The target is a bacterial ParB/Sulfiredoxin domain-containing protein.

Target sequence: MSDPLKPLHSDTSLVKSKLEYFSSLSDGALKASLQPGQKDSLKARPDGTLLDGHHRIAILRSRGVDVDALPREIIAKN

Starting nanobody, numbered sequentially along the chain: QVQLVESGGGSVQAGGSLRLSCAASGTTLDDWSVGWFRQAPGKEREGVAALEGLIGSTYYADSVKGRFTVSLDNAKNTVYLQMNSLKPEDTALYYCAASEGVSDNPFFPGRYDYWGQGTQVTVSA

Folding the sequences together gives this model.
């Protein structure tokens, strides 16, 4: 069971130039870049707190993708 | 083979300035993600500044914003970290790191394939 992803910071803190870059990519390309094993894989705490992937997740969510179902790497503290 | 070599570290009084260099060989950095990280004794390694070559953007940790500037000299294939208004809290071993692609979070160390050996910065009160 995967907890819903929750941003560490609000979406308004996202970097505009990165949003522009990633928004130019297809859902398929974004999802592929988030896969576990990729250098920029989707990374979250066990409780769903986003550690890496916030820009891409924000874009996919706005496109109607069920981002909470995407595979993620779990980064436990210590 | 890609290699990164830092230089420019040293000791300085609080309020002073230093410029760190990260010279790359084996690739050109102009479209790469390059990050500067630091680690003080007893602390976790933290991201300080980053440059995304492909999109021409720079990023800074809140603790250094307005004081540090990252830049790339394409002719020298060297990334710089200009550190102004240095504080004792900036004392750390500073590393440069680089990898292809545009990062989502440039301060996550695991996204970088190549690392320098580090250069020490010591800021005395």
């Amino acid at each position: 069971m995967s907890d819903p992803l929750k941003p560490l910071h609000s979406d308004t803190s996202l970097v505009k130039s990165k949003l522009e870059y990633f928004s130019s990519l297809s859902d398929g390309a974004l999802k592929a870049s988030l896969q576990p094993g990729q250098k920029d894989s989707l990374k979250a705490r066990p409780d769903g707190t986003l550690l890496d992937g916030h820009h891409r997740i924000a874009i996919l969510r706005s496109r109607g993708v069920d981002v909470d179902a995407l595979p993620r790497e779990i980064i436990a503290k210590n | 083979q890609v290699q990164l070599v830092e230089s420019g570290g040293g000791s300085v009084q609080a309020g002073g300035s230093l410029r760190l260099s990260c010279a790359a060989s084996g690739t050109t950095l102009d479209d790469w993600s390059v990050g500067w990280f630091r680690q003080a004794p007893g602390k976790e390694r933290e991201g300080v500044a980053a440059l995304e070559g492909l999109i021409g953007s720079t990023y800074y940790a809140d603790s250094v914003k307005g004081r540090f500037t990252v830049s790339l000299d394409n002719a020298k294939n060297t990334v710089y970290l200009q550190m102004n208004s240095l504080k004792p809290e900036d004392t750390a071993l500073y590393y440069c790191a680089a990898s292809e692609g545009v990062s989502d979070n440039p301060f996550f160390p695991g996204r970088y394939d190549y690392w320098g050996q580090g250069t020490q910065v010591t800021v005395s009160a």

Nothing here is measured: every structure and every outcome comes from a computational prediction.

What verdict would you give the binder substitutions Ser57Ala, Ser103Asp and Pro106Ala, made together?

Prediction: Strongly unfavourable; expected binding falls far below that of the starting design. Originally, Ser57 in CDR2 hydrogen-bonds to target Ser17. In CDR3, Ser103 bonds to target Lys18 through both backbone and side chain, while Pro106 only grazes that lysine. The mutant removes two hydroxyls and adds a negative charge, but it cannot be placed reliably on the target, so the cause stays open.

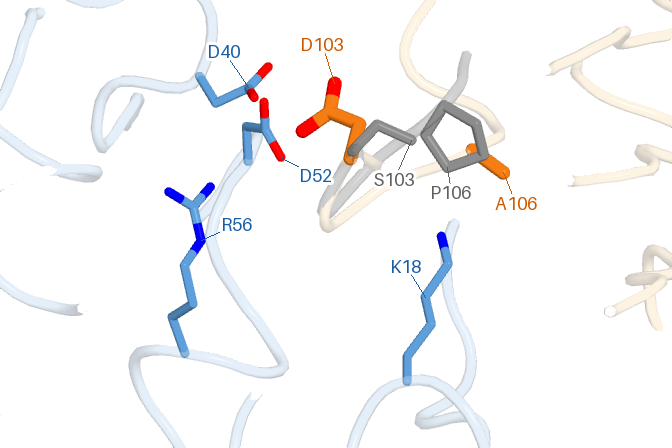
Ser103Asp and Pro106Ala near target Lys18 and Asp40, with old side chains gray, new ones orange and target residues blue. Throughout, dashed lines are the polar contacts of just the one model drawn; a bond that most other predictions lack is treated as absent in the text.

Does combining Ser103Tyr, Asp104Tyr and Arg111Tyr affect how the nanobody binds?

Prediction: It seems to; modelled binding weakens greatly. Binder Asp104 normally nestles against target Phe22, Gly53, His55 and Arg56, hydrogen-bonding to the backbone of the last two and forming a salt bridge with Arg56. Binder Arg111 pairs with target Asp40. Three bulky, neutral rings leave no convincing complex, perhaps through crowding and the loss of both salt bridges.

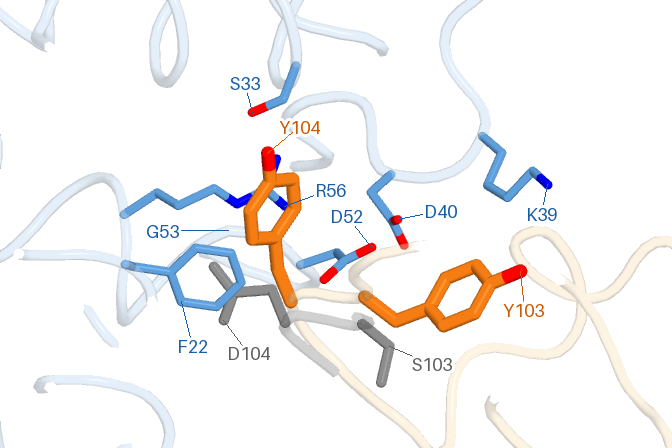
Asp104Tyr and Ser103Tyr, overlaid on the earlier pose, with target Phe22, Asp40 and Arg56.

What is the consequence of Ser57Thr with Asp104Thr for target engagement?

Prediction: Probably much weaker engagement. No dependable binding arrangement emerges. Threonine keeps a hydroxyl at position 57 that could still reach target Ser17, but at 104 it cannot supply the charge that pairs with target Arg56. Chemistry makes the second substitution the likelier culprit, though this mutant does not separate them.

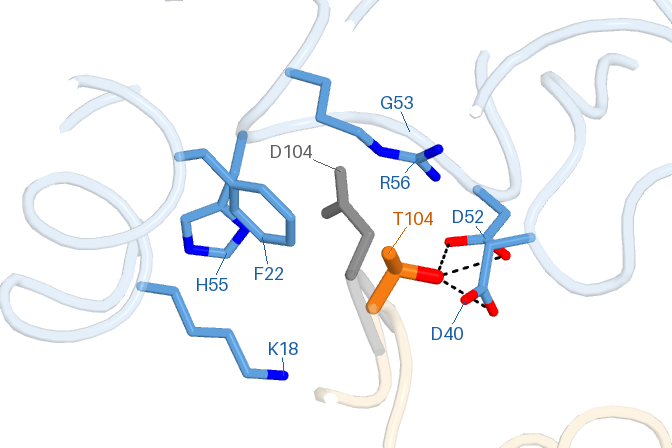
Asp104Thr among target Phe22, Gly53, His55 and Arg56.

Would a mutant with Tyr59Leu and Asp104Asn outcompete the running best?

Prediction: No, plausibly it would lose by a wide margin. Leucine removes the ring that rests against target Val15 and Lys18. Asparagine keeps the shape of aspartate but is neutral, and trades a hydrogen-bond acceptor for a donor. With the mutant's placement uncertain, either change could be responsible.

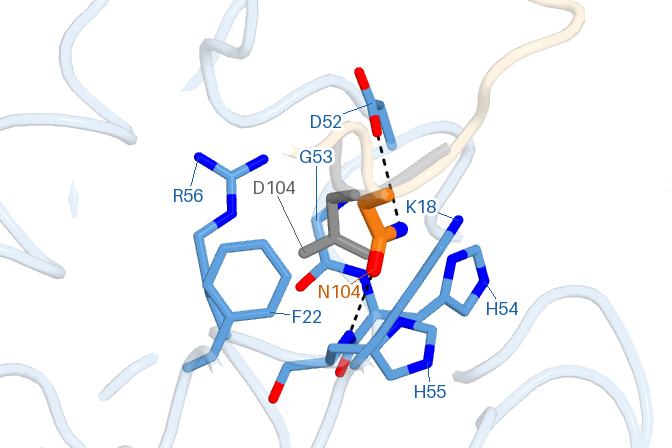
Asp104Asn with target Phe22, His54, His55 and Arg56.

Is complex formation favoured or disfavoured by Ser103Trp, Pro106Asp and Phe108Arg?

Prediction: Neither; computed binding is about the same. Trp103 keeps the backbone bond to target Lys18 and leans on target Lys39 and Asp40, while Asp106 gains a salt bridge to Lys18. Binder Phe108 lies against target Lys43 and Leu51; arginine instead pairs with target Asp52, at the price of a positive charge near Lys43. Gains and losses may cancel, and the starting design remains the running best.

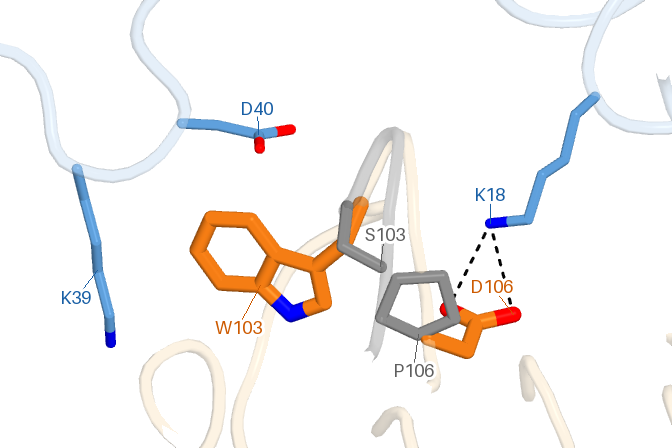
Ser103Trp and Pro106Asp beside target Lys18, Lys39 and Asp40.

How would you judge Ser103Gln, Asp104Asn and Phe108Met together?

Prediction: Very unfavourable; expected binding drops steeply. The mutant lengthens the polar side chain beside target Lys18, neutralises the partner of target Arg56 and replaces the ring against target Leu51 with a flexible chain. There is no trustworthy structure to inspect, but Asp104Asn now features in two large losses.

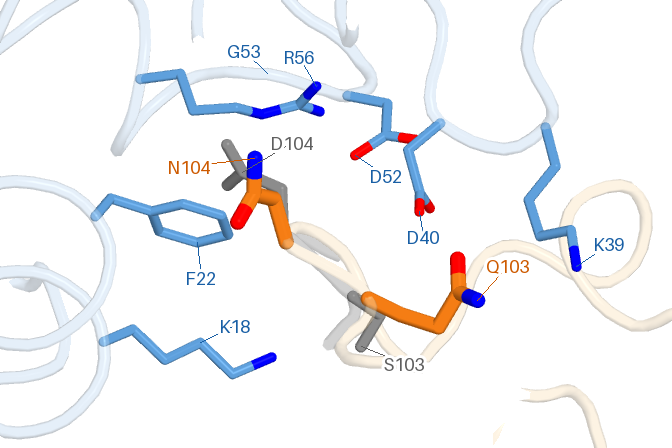
Asp104Asn and Ser103Gln, overlaid on the earlier pose, with target Lys18, Phe22 and Arg56.

Does Pro106Asp alone affect binding?

Prediction: It doesn't appear to. Aspartate turns proline's glancing contact with target Lys18 into a salt bridge. However, the side chain of binder Ser103 switches from Lys18 to target Asp40, and binder Asn105 loses its backbone bond to target Asp52. The new ion pair seems to rearrange the network without strengthening it, and the mutant is set aside.

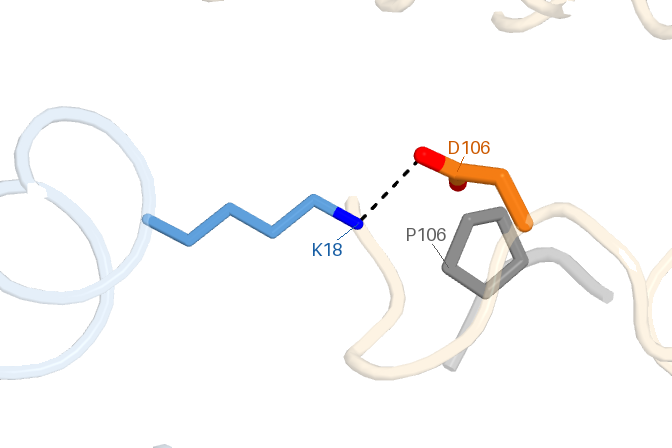
Pro106Asp beside target Lys18.

What does Gly53Thr in the binder's CDR2 do to target engagement?

Prediction: Probably stronger engagement. Neither glycine nor threonine makes a lasting contact with the target here, so the contacts do not explain the gain. A branched residue restricts the backbone more than glycine does and might steady the loop, but that is conjecture. Gly53Thr is carried forward in the new running best.

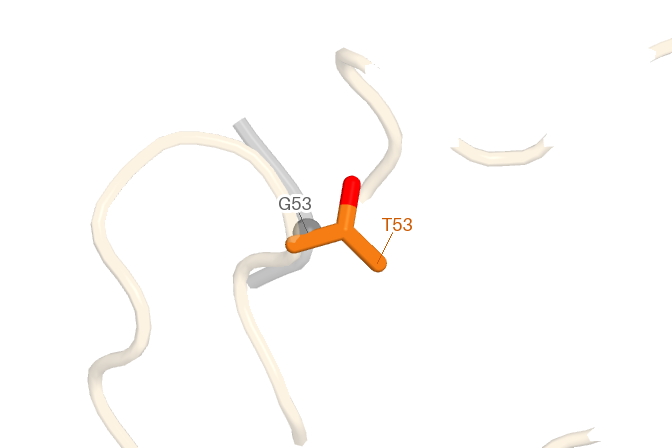
Gly53Thr in the binder, with no target residue near enough to draw.

Would the Ser103Leu mutant outcompete this running best?

Prediction: Plausibly not; they look evenly matched. Leucine gives up the side-chain hydrogen bond to target Lys18 but keeps the backbone one, suggesting that the hydroxyl is dispensable. Among other shifts, binder Asp104 gains a backbone bond to target His55, and binder Ser99 loses its bond to target Lys39. The running best is unchanged.

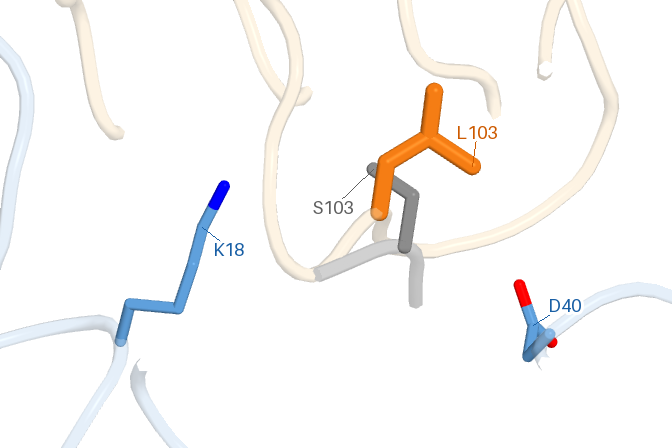
Ser103Leu with target Lys18 and Asp40.

Do Asp104Ser, Phe108Glu and Arg111Asn favour or disfavour the complex?

Prediction: They heavily disfavour it in the model. The substitutions remove the charges that pair with target Arg56 and Asp40, and put a carboxylate where Phe108 lies against target Lys43, Leu51 and Asp52. Repulsion from Asp52 could add to the damage, although no credible bound structure is available to show it.

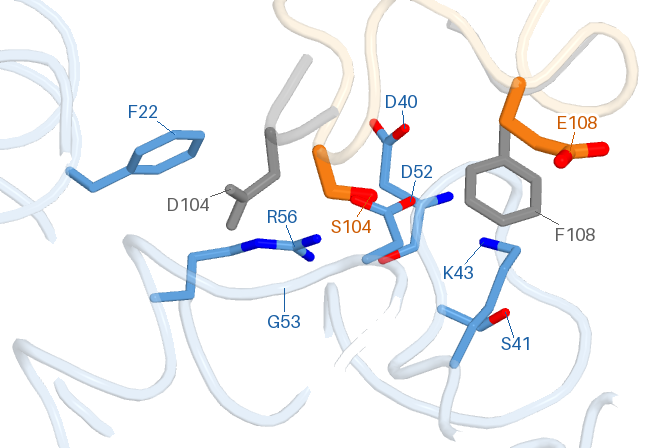
Asp104Ser and Phe108Glu, overlaid on the earlier pose, with target Lys43, Asp52 and Arg56.

What is your verdict on Glu52Thr with Pro106Asp?

Prediction: Favourable; computed binding goes up. Binder Glu52 lies along target Lys18 and forms a salt bridge with it. In the mutant, Thr52 offers a hydrogen bond and Asp106 takes over the salt bridge. Since Pro106Asp makes little difference with Glu52 present, the lysine may need only one acidic partner, though Glu52Thr is not tested alone. Both substitutions join Gly53Thr in the running best.

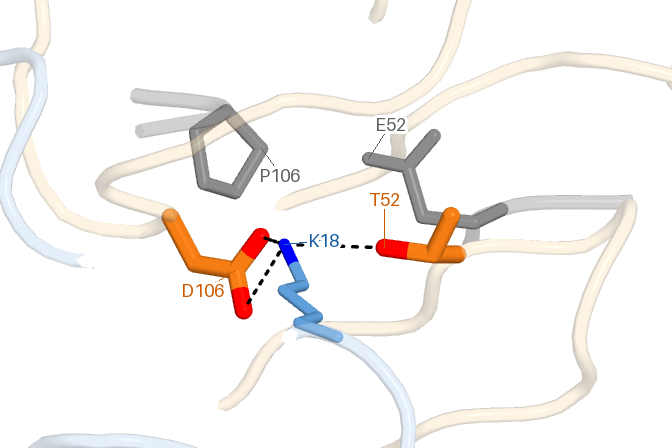
Glu52Thr and Pro106Asp around target Lys18.

Do Tyr59His, Glu100Lys and Ser103Leu together change how the nanobody binds?

Prediction: They seem to; modelled binding improves. His59 preserves tyrosine's contact with target Val15, and Leu103 keeps only the backbone bond to target Lys18. Glu100 just brushes target Lys39, whereas Lys100 has no persistent partner. Binder Thr52 and Ser99 lose their hydrogen bonds to the target, so the contacts do not account for the improvement. All three substitutions are carried forward, with none individually credited.

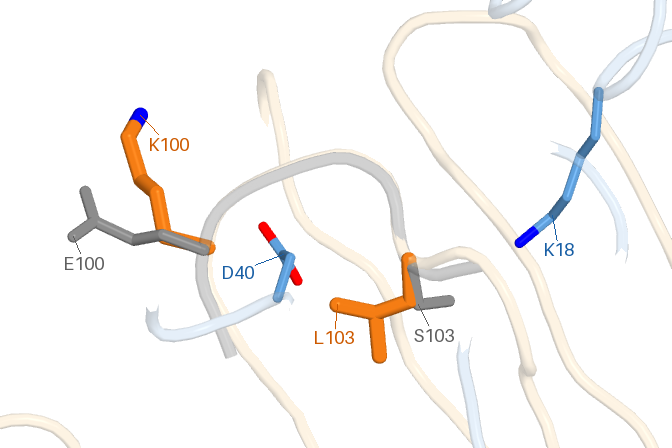
Ser103Leu and Glu100Lys with target Lys18 and Asp40.

What follows for engagement from Ser57Leu, Asp104Thr and Asp113Trp?

Prediction: Probably far weaker engagement. Each substitution removes a polar link: the hydrogen bond from Ser57 to target Ser17, and the salt bridges from Asp104 to target Arg56 and from Asp113 to target Lys39. The mutant finds no well-defined position on the target, and the blame cannot be apportioned.

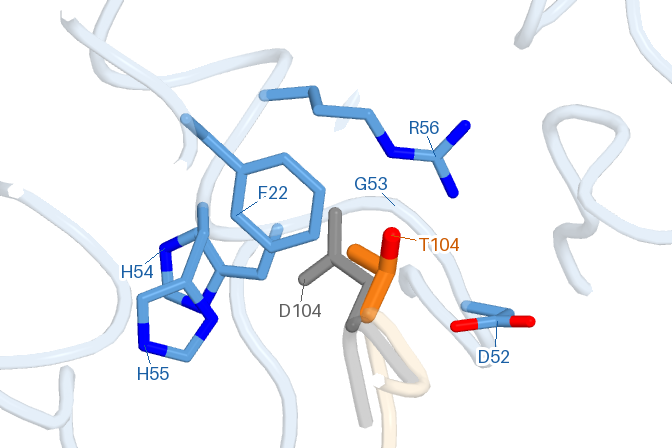
Asp104Thr, overlaid on the earlier pose, with target His54, His55 and Arg56.

Would Asp104Ser alone let a mutant outcompete the running best?

Prediction: No, plausibly it would lose badly. In the running best, Asp104 hydrogen-bonds to the backbone of target His54, His55 and Arg56, bonds to the His55 side chain and pairs with Arg56. A carboxylate suits backbone amides at the start of a helix, and serine is probably too short, as well as uncharged, to stand in. This single substitution is enough to leave no reliable complex.

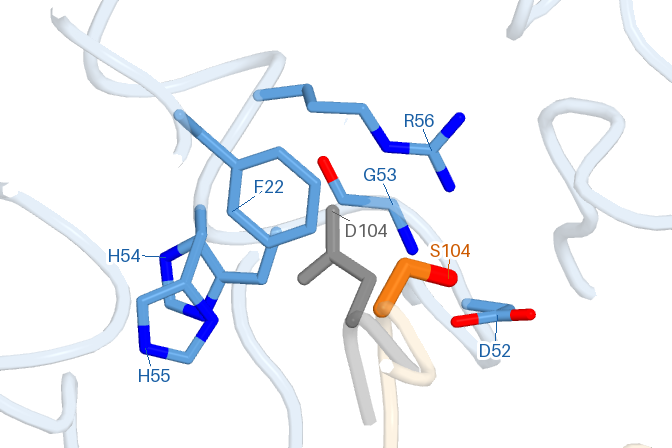
Asp104Ser, overlaid on the earlier pose, with target Phe22, His54, His55 and Arg56.

Is complex formation favoured or disfavoured by Asp104Tyr with Asp106Tyr?

Prediction: Strongly disfavoured, as computed. The two aspartates are the binder's salt-bridge partners for target Arg56 and Lys18. Tyrosine replaces neither charge, and its ring may not fit the snug site around position 104. How this mutant would sit on the target is unresolved.

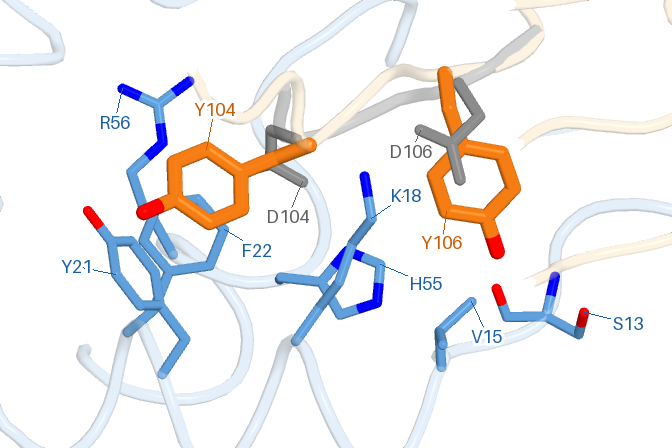
Asp104Tyr and Asp106Tyr, overlaid on the earlier pose, with target Lys18, Phe22 and Arg56.

How would you rate Leu103Trp, Asp104Gln and Arg111Tyr for binding?

Prediction: Highly unfavourable; expected binding goes sharply down. No clear binding mode appears. Tryptophan at 103 is tolerated in an earlier mutant that keeps Asp104 and Arg111, so suspicion falls on losing their salt bridges to target Arg56 and Asp40. Glutamine is also longer than aspartate and may miss the backbone bonds.

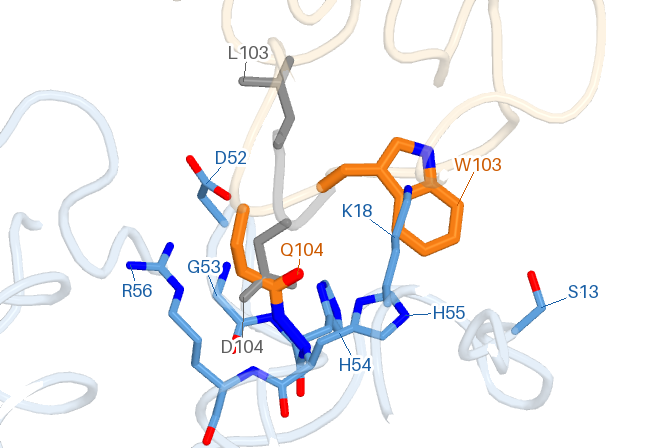
Asp104Gln and Leu103Trp with target Lys18, His55 and Arg56.

What consequence does Leu103Glu have for target engagement?

Prediction: Probably much weaker engagement. Glu103 retains the backbone bond to target Lys18 but brings a negative charge close to target Asp40. A new hydrogen bond from binder Arg111 to the backbone of target Lys39 does not compensate. Repulsion is the likely reason, which fits the tolerance of serine, leucine and tryptophan here and may also bear on the Ser103Asp mutant.

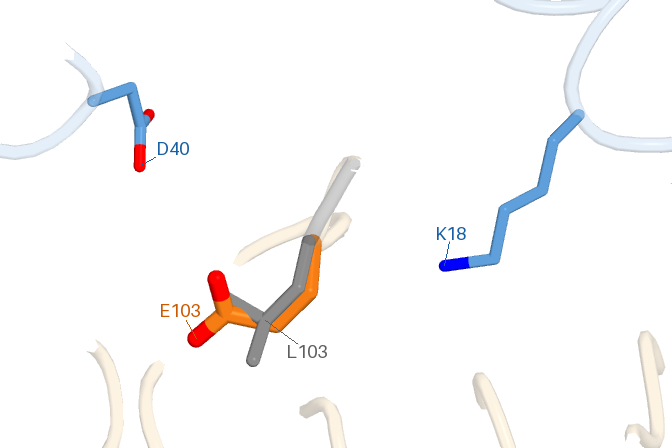
Leu103Glu beside target Lys18 and Asp40.

The overall best design carries Glu52Thr, Gly53Thr, Tyr59His, Glu100Lys, Ser103Leu and Pro106Asp. Its interface is modelled with confidence, and it is predicted to bind far better than the starting nanobody.

Final sequence: QVQLVESGGGSVQAGGSLRLSCAASGTTLDDWSVGWFRQAPGKEREGVAALTTLIGSTHYADSVKGRFTVSLDNAKNTVYLQMNSLKPEDTALYYCAASKGVLDNDFFPGRYDYWGQGTQVTVSA

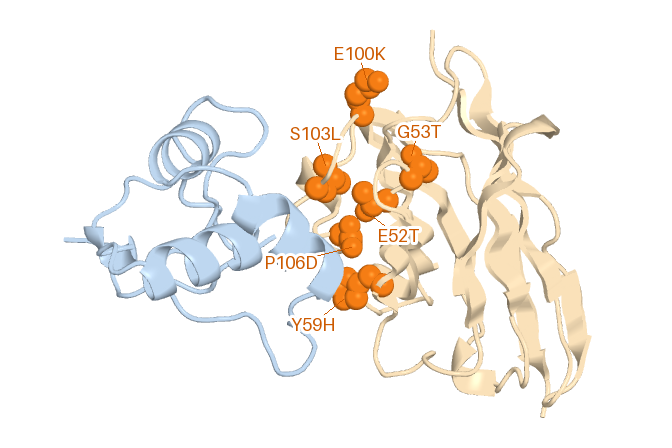
The final complex, with the target pale blue, the binder pale orange and the side chains that differ from the start as orange spheres.

Above all, the predictions favour aspartate at binder position 104, where a short, negative side chain meets target His54, His55 and Arg56. Every mutant replacing it fares far worse, although only serine is tested alone. Around it, the favoured design matches the target's charges: Asp106 pairs with target Lys18, Arg111 with target Asp40, and Asp113 with target Lys39.

That design also keeps hydrophobic side chains, with Ile55 and Val102 against target Tyr21 and Phe108 against target Leu51, along with hydrogen bonds from Ser57 and Asn105. Their separate contributions are untested. Threonine is favoured over glycine at binder position 53 despite making no lasting contact, while Thr52, His59 and Lys100 are supported only in combination.

Binder position 103 holds target Lys18 through its backbone and accepts uncharged side chains of quite different sizes. The predictions argue against placing an acid there, next to target Asp40, and against even conservative replacements of binder Asp104.